# Reading a nanobody interface on an IreB family protein

An arginine on a helix, followed directly by a glycine-tyrosine-alanine loop, was the landmark of this site on the IreB family regulatory phosphoprotein from Eubacteriales. The binder was a 118-residue nanobody. All structures here were computed, so every binding effect should be read as a prediction rather than a measurement.

Target sequence: MTDIERLNFIYAALQERGYAPISQIVGFLLSGDPTYITNHNGARAIAGQINRSEILTEIVGDYISHHCHSQTQ

Starting nanobody: EVQLVESGGGLVQPGGSLRLSCAASGFYLSEYWMSWVRQAPGKGLEWIGRIESKDRTEYNPSLKSLVTISRDNSKNTLYLQMNSLRAEDTATYYCARDKGDDGLYDYWGQGTTVTVSS

Backbone model:
């Protein structure tokens, strides 16, 4: 399972359980604490397998490339 | 920074009603599950209920006829309405931000005290 597939799984589990998935995922990414992720469908165990540094690097890179002038050079 | 400040506690007669408030800052209440929890003197914590991100509520079955949880997103404020109060409802009442479905909380208020007495 790739980390993108893990995020999709976690998002779906959080949404199905009735959370606002983005706030829970951000809490997990910032803290490293998997208890932000529901146990529903085993999503918390999946969250423990994510490389947070790599995911955060991809998120920041994508945001900068789409929303910031630093990329026009 | 995240802060939760409860208010609205005080002395109330048996059979009376009271509405508690929890003012949140540093985050949006609409993005989190929020719970009310109470602690009677000399007792442990008792979960009252929660409001979910989609405004669904769940309550402790022993208290559900007594309480209603709501929020006003424009004021970023959570409410606990309590009716038909009894002496055993005397407690310190806390609002807390849920982390996940384990009943774990990452932020708490300092509490507001309700005393039910004639």
């Amino acid at each position: 399972m790739t980390d993108i597939e893990r995020l999709n799984f976690i998002y779906a589990a959080l949404q199905e359980r009735g959370y606002a998935p983005i706030s829970q995922i951000v809490g997990f990414l910032l803290s490293g604490d998997p208890t932000y992720i529901t146990n529903h469908n085993g999503a918390r165990a999946i969250a423990g397998q994510i490389n947070r540094s790599e995911i955060l690097t991809e998120i920041v890179g994508d945001y900068i490339s789409h929303h910031c002038h630093s990329q026009t050079q | 920074e995240v802060q939760l400040v409860e208010s609205g506690g005080g002395l109330v007669q048996p059979g009376g009603s009271l509405r508690l408030s929890c003012a949140a800052s540093g985050f949006y209440l609409s993005e989190y599950w929020m719970s009310w929890v109470r602690q009677a003197p000399g007792k442990g914590l008792e979960w009252i209920g929660r409001i979910e991100s989609k405004d669904r509520t769940e309550y402790n079955p022993s208290l559900k006829s007594l309480v209603t949880i709501s929020r006003d997103n424009s004021k970023n404020t959570l409410y606990l309405q309590m009716n038909s109060l009894r002496a055993e409802d005397t407690a310190t009442y806390y609002c807390a931000r849920d982390k996940g479905d384990d009943g774990l909380y990452d932020y708490w208020g300092q509490g507001t005290t309700v005393t039910v007495s004639s």

Numbering is sequential along each chain. The landmark, target R17, and its neighbours G18 and Y19 lay against binder W33 in CDR1. CDR2 reached target A20, while CDR3 spanned target D33, T35, Y36 and R44. Each candidate was built on the current lead, and its substitutions were carried forward only if it took the lead.

## D101K

Against the target, the D101K variant was predicted to perform worse than the starting design. In CDR3, the aspartate had formed salt bridges with target R17 and R44 and hydrogen bonds with Y19, T38 and N39. The lysine variant found no reliable pose, plausibly because it brought positive charge toward those arginines.

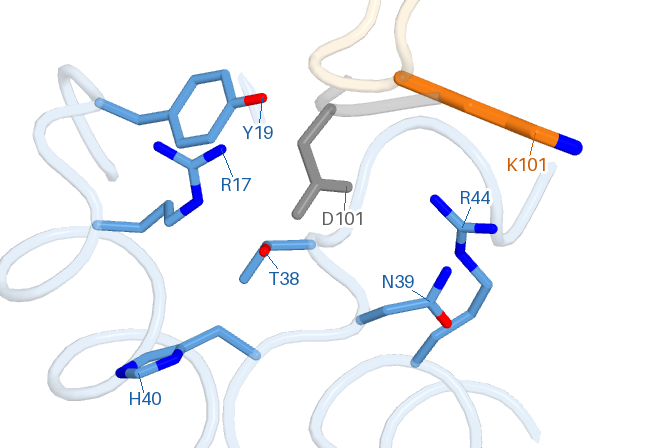
D101K laid onto the earlier pose, with the old side chain gray, the new one orange and target residues, including R17 and R44, blue. In every panel, a dashed line is a polar contact in that particular model; the description keeps to bonds found in a majority of the models.

## E31R+G100R

With E31R+G100R on the binder, predicted binding went down. E31 in CDR1 had grazed target A20 and S23, while the backbone of G100 in CDR3 hydrogen-bonded to target Y19. The variant could not be placed confidently; either arginine might have added unwelcome bulk or charge.

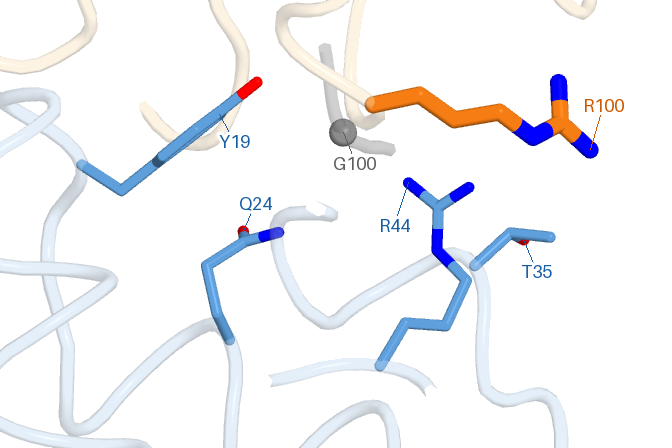
G100R with target Y19, Q24, T35 and R44.

## S53D

The S53D candidate was a looser predicted binder than the current lead. This CDR2 serine had hydrogen-bonded to the backbone of target A20, and no dependable pose emerged with aspartate. A carboxylate may have been costly to bury against that uncharged loop.

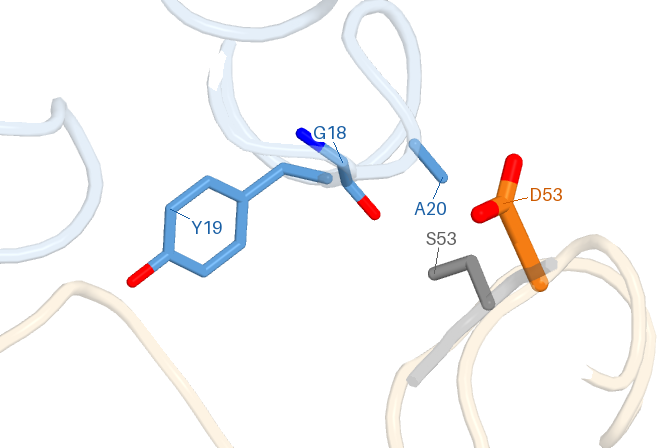
S53D with target G18, Y19 and A20.

## E52L

The E52L variant was predicted to outperform the current lead, and replaced it. The CDR2 glutamate had made no lasting contact, and leucine only brushed target R17 and G18. Nearby, however, binder S53 gained a backbone-to-backbone hydrogen bond with target G18, and binder E58 a salt bridge with target R17, suggesting an indirect benefit.

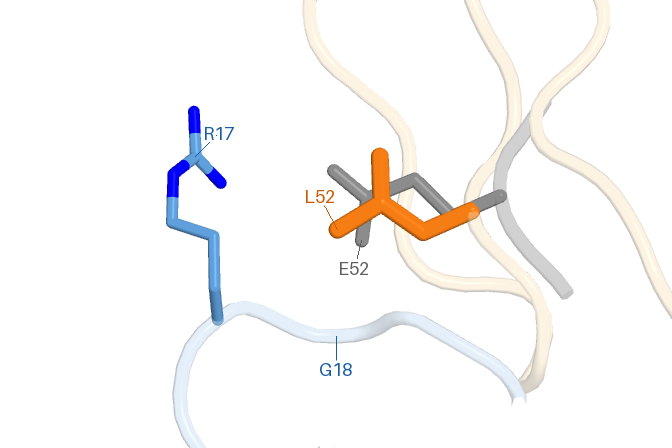
E52L with target R17 and G18.

## Y105F

Y105F lowered predicted binding relative to the new lead. The CDR3 tyrosine had no consistent contact with the target, yet removing its hydroxyl left the pose uncertain. The contacts did not explain this.

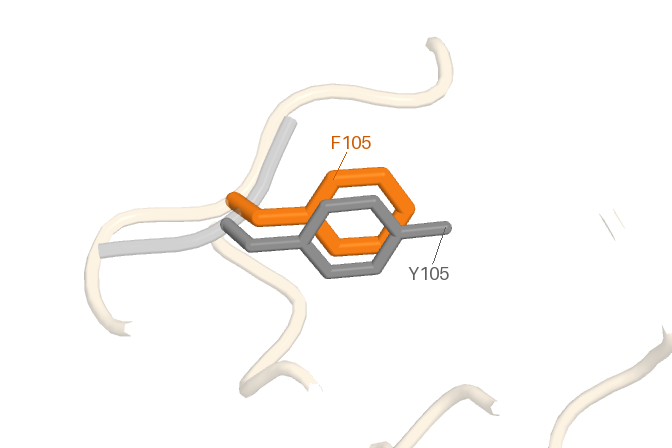
Y105F, with no target residue near enough to draw.

## S53V+G103Y

S53V+G103Y gave a binder predicted to be about as tight as the current lead, which stayed. Valine kept the serine's packing against target Y19 and A20 but gave up its hydrogen bonds to G18 and A20. Position 103 in CDR3 made no steady contact before or after, and binder D101 lost its hydrogen bond to the target N39 backbone. The serine's bonds seemed dispensable in this combination.

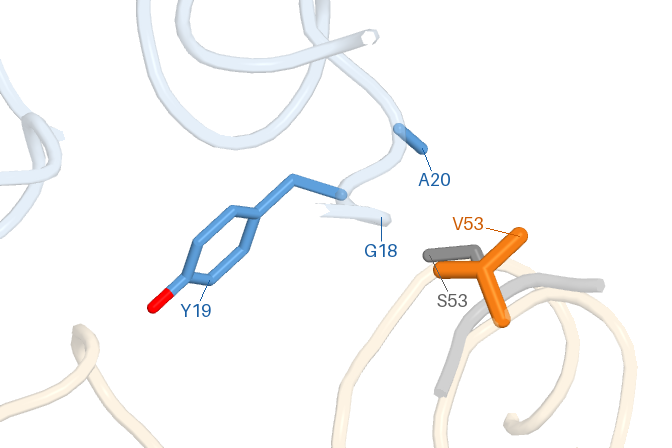
S53V with target G18, Y19 and A20.

## K99R+L104Y

The K99R+L104Y variant was predicted to fare far worse than the current lead. In CDR3, K99 had paired with target D33, rested against T35 and Y36, and bonded through its backbone to Q24; binder L104 had leaned on target T35. No convincing pose remained. Since arginine kept the charge, size or shape was the likelier problem, at either position.

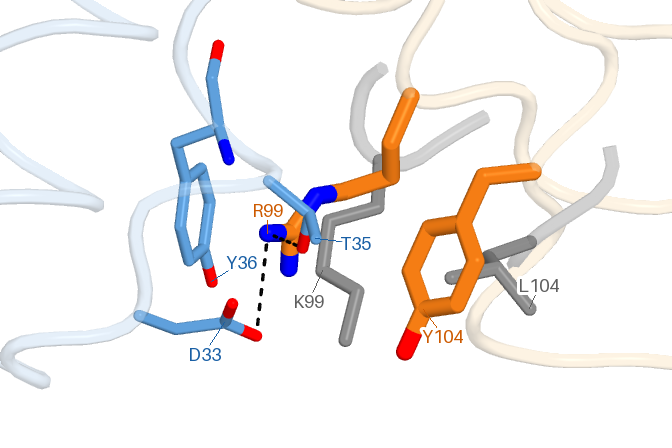
K99R+L104Y with target D33, T35 and Y36.

## D101T

D101T sent predicted binding sharply down. In the current lead, the aspartate had hydrogen-bonded to target Y19, T38 and the N39 backbone, and packed against T38. Threonine yielded no trustworthy pose; short, branched and neutral, it probably could not sustain that network.

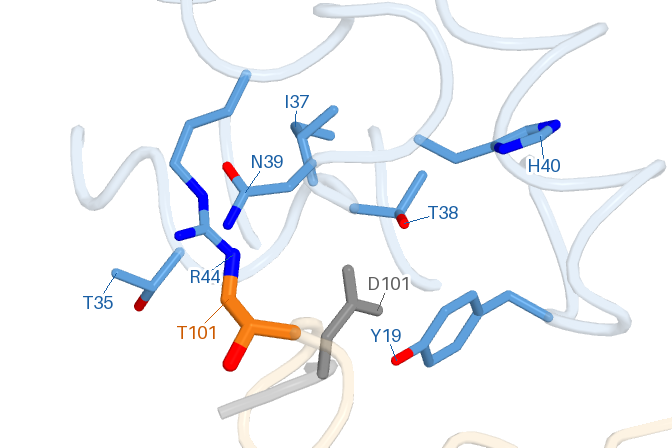
D101T with target Y19, T38, N39 and R44.

## Y32R+S53G

Y32R+S53G produced a weaker predicted binder than the current lead. Y32 in CDR1 had rested on target S23, and binder S53 had bonded and packed along target G18 to A20. The pose became unreliable, perhaps from losing the aromatic ring, loosening CDR2 with glycine, or both.

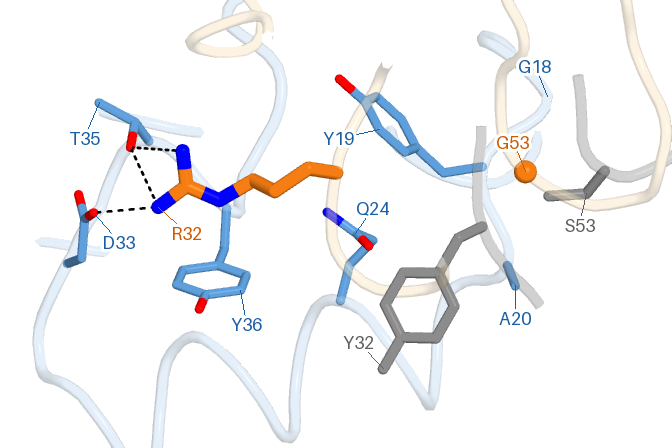
Y32R+S53G with target G18, Y19, A20 and Q24.

## S53V+D98N

The S53V+D98N variant performed better in the predictions and became the current lead. Valine again kept the packing on target Y19 and A20 without the serine's hydrogen bonds, and position 98 in CDR3 had no stable target contact either way. Binder E58 lost its salt bridge to target R17, and binder D102 its hydrogen bond to target N39. The contacts therefore did not explain the gain, and neither substitution was tested alone.

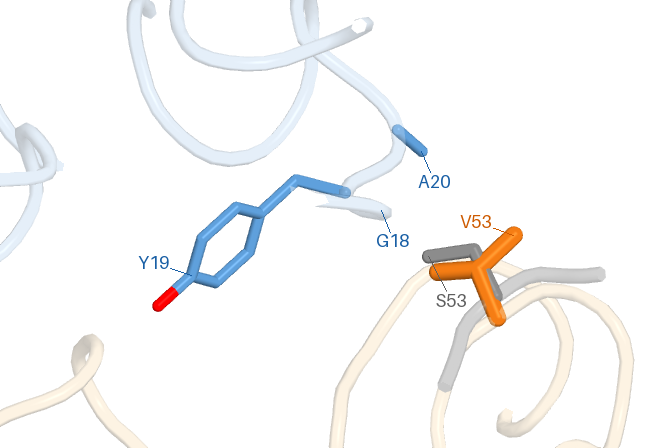
S53V beside target G18, Y19 and A20.

## D102T

With D102T, predicted binding fell far below the new lead. This CDR3 aspartate had formed a salt bridge with target R44. Threonine could not be docked with confidence, consistent with that charge pair helping to anchor the loop.

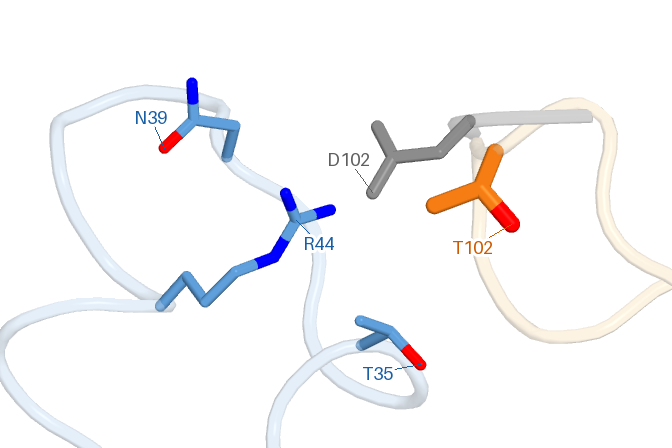
D102T with target T35, N39 and R44.

## E31T+G100I

The E31T+G100I candidate was a far looser predicted binder than the current lead. Binder E31 had lightly touched target A20 and S23, and binder G100 had skimmed target Y19, Q24 and T35. No clear pose survived. Isoleucine may have crowded a space suited to glycine, though E31T could have contributed.

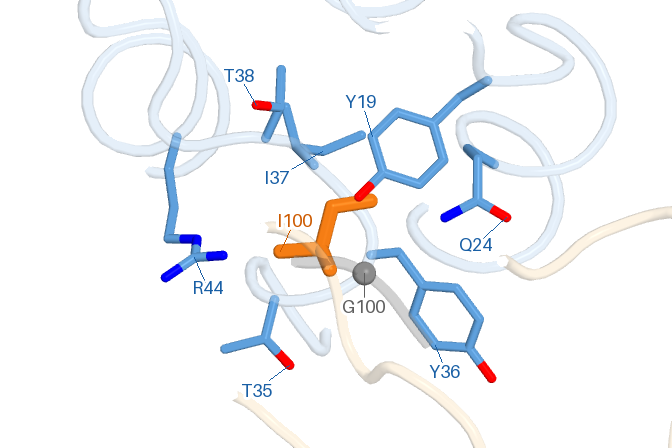
G100I with target Y19, Q24, T35 and Y36.

## D101N

Against the target, D101N was predicted to do worse than the current lead. Asparagine kept the backbone hydrogen bond to target Y19 and gained a hydrogen bond to R44, but lost the aspartate's contacts with T38 and N39. Binder K99 shifted from target Q24 toward T35, binder G100 picked up Q24, and binder D102 lost its salt bridge with target R44. Even a similarly sized amide apparently rearranged CDR3.

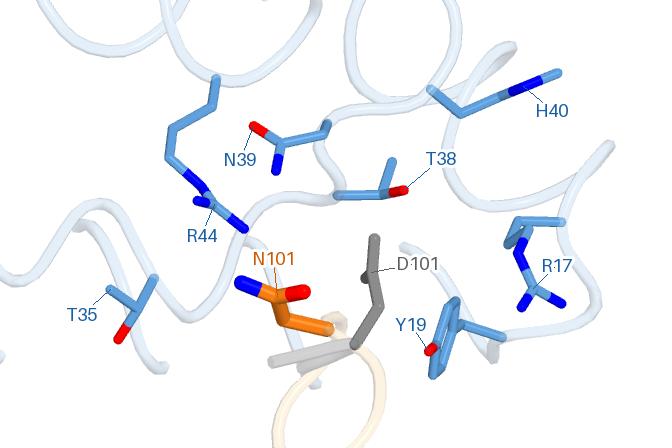
D101N with target Y19, T38, N39 and R44.

## W33E

W33E cut predicted binding steeply. The CDR1 tryptophan had covered target R17, G18 and Y19 and hydrogen-bonded to the G18 backbone. Glutamate gave no credible pose, suggesting that a possible charge pair with R17 could not replace the broad indole surface.

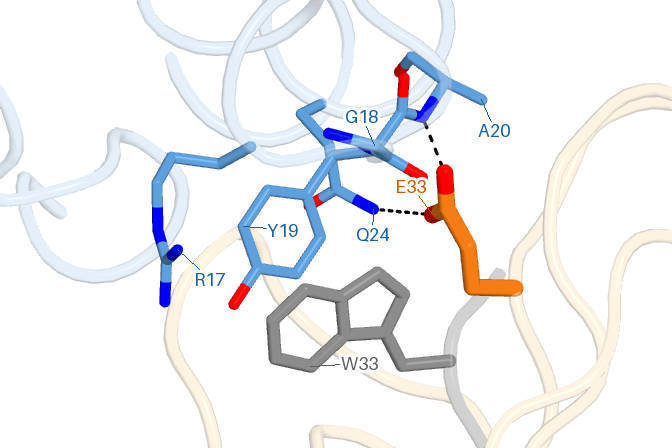
W33E with target R17, G18 and Y19.

## G100Y

G100Y made a much weaker predicted binder than the current lead. Glycine had just reached target Y19, Q24 and T35, and tyrosine left the complex without a settled pose. This single substitution supported the inference that this CDR3 position needed glycine's small size or backbone freedom.

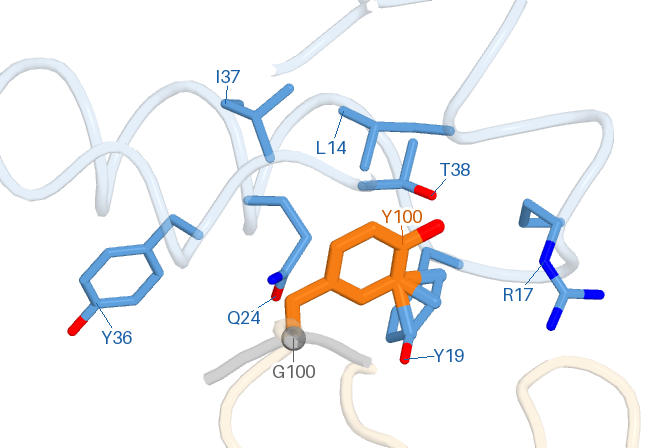
G100Y with target Y19, Q24, Y36 and I37.

## L52I

The L52I variant was predicted to underperform the current lead. Both isomers only grazed target R17 and G18 from CDR2, so the contacts offered no explanation.

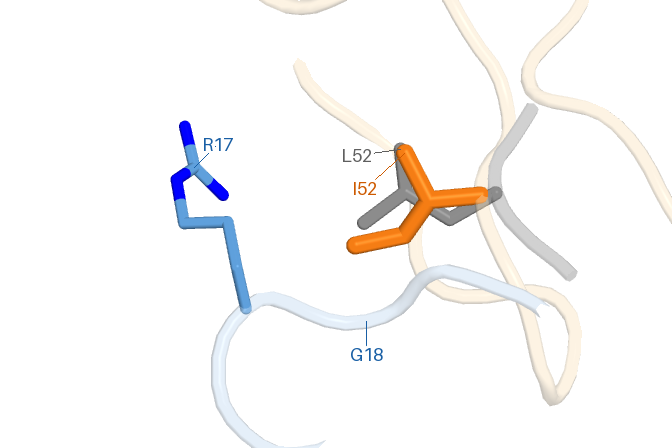
L52I with target R17 and G18.

## L52E

With L52E, predicted binding rose far above the current lead, and the substitution was kept. Leucine had brushed target R17 and G18, whereas the restored glutamate brushed only R17. Attraction to that arginine was conceivable, but no salt bridge appeared. Since the opposite substitution had helped earlier, the preference here probably depended on binder positions 53 and 98.

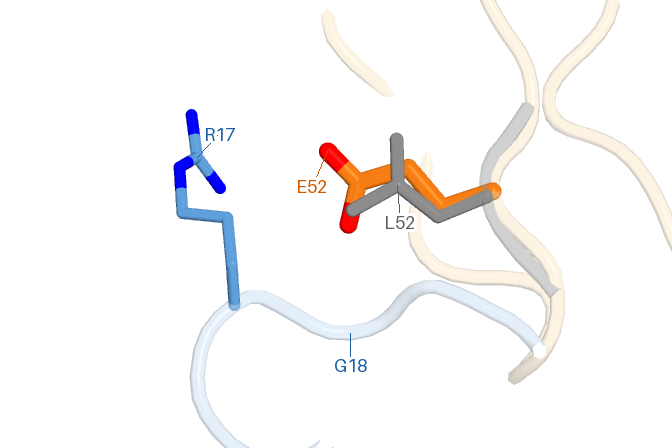
L52E with target R17 and G18.

## What this target wants from a binder

The best design overall was the starting nanobody with S53V+D98N. It was predicted to bind far better than the start, with moderate confidence in the interface.

Final nanobody: EVQLVESGGGLVQPGGSLRLSCAASGFYLSEYWMSWVRQAPGKGLEWIGRIEVKDRTEYNPSLKSLVTISRDNSKNTLYLQMNSLRAEDTATYYCARNKGDDGLYDYWGQGTTVTVSS

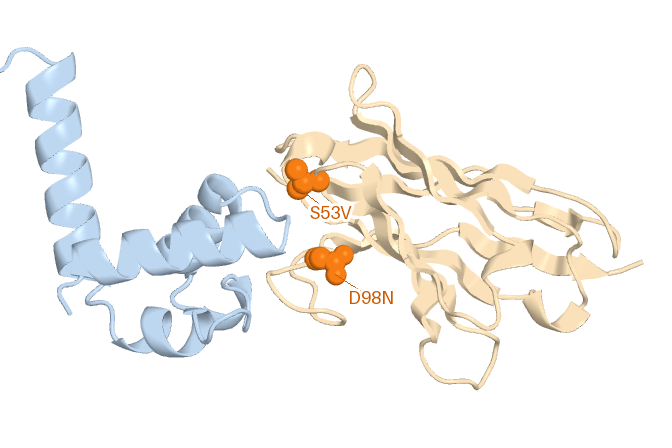
The final complex, with the target pale blue, the binder pale orange and the S53V+D98N side chains as orange spheres.

The predictions favored a broad aromatic at binder position 33 against target R17 to Y19, with binder Y32 retained beside target S23. In CDR3 they favored glycine at 100 and aspartates at 101 and 102, near target R44, although of these aspartates only D101 held a salt bridge in the final model. They also favored keeping binder K99 against target D33 and binder L104 against target T35, a pair tested only together. Binder D106 bonded to target Y36 but was never varied.

In CDR2, the preferred combination was valine at 53, packed on target Y19, and glutamate at 52, alongside asparagine at 98 in CDR3; these are best treated as a set. The predictions argued against bulk at 100, neutralizing 101 or 102, reversing the charge at 101, and placing an acid at 33 or 53. Even conservative substitutions with little or no target contact, such as L52I and Y105F, carried a predicted cost.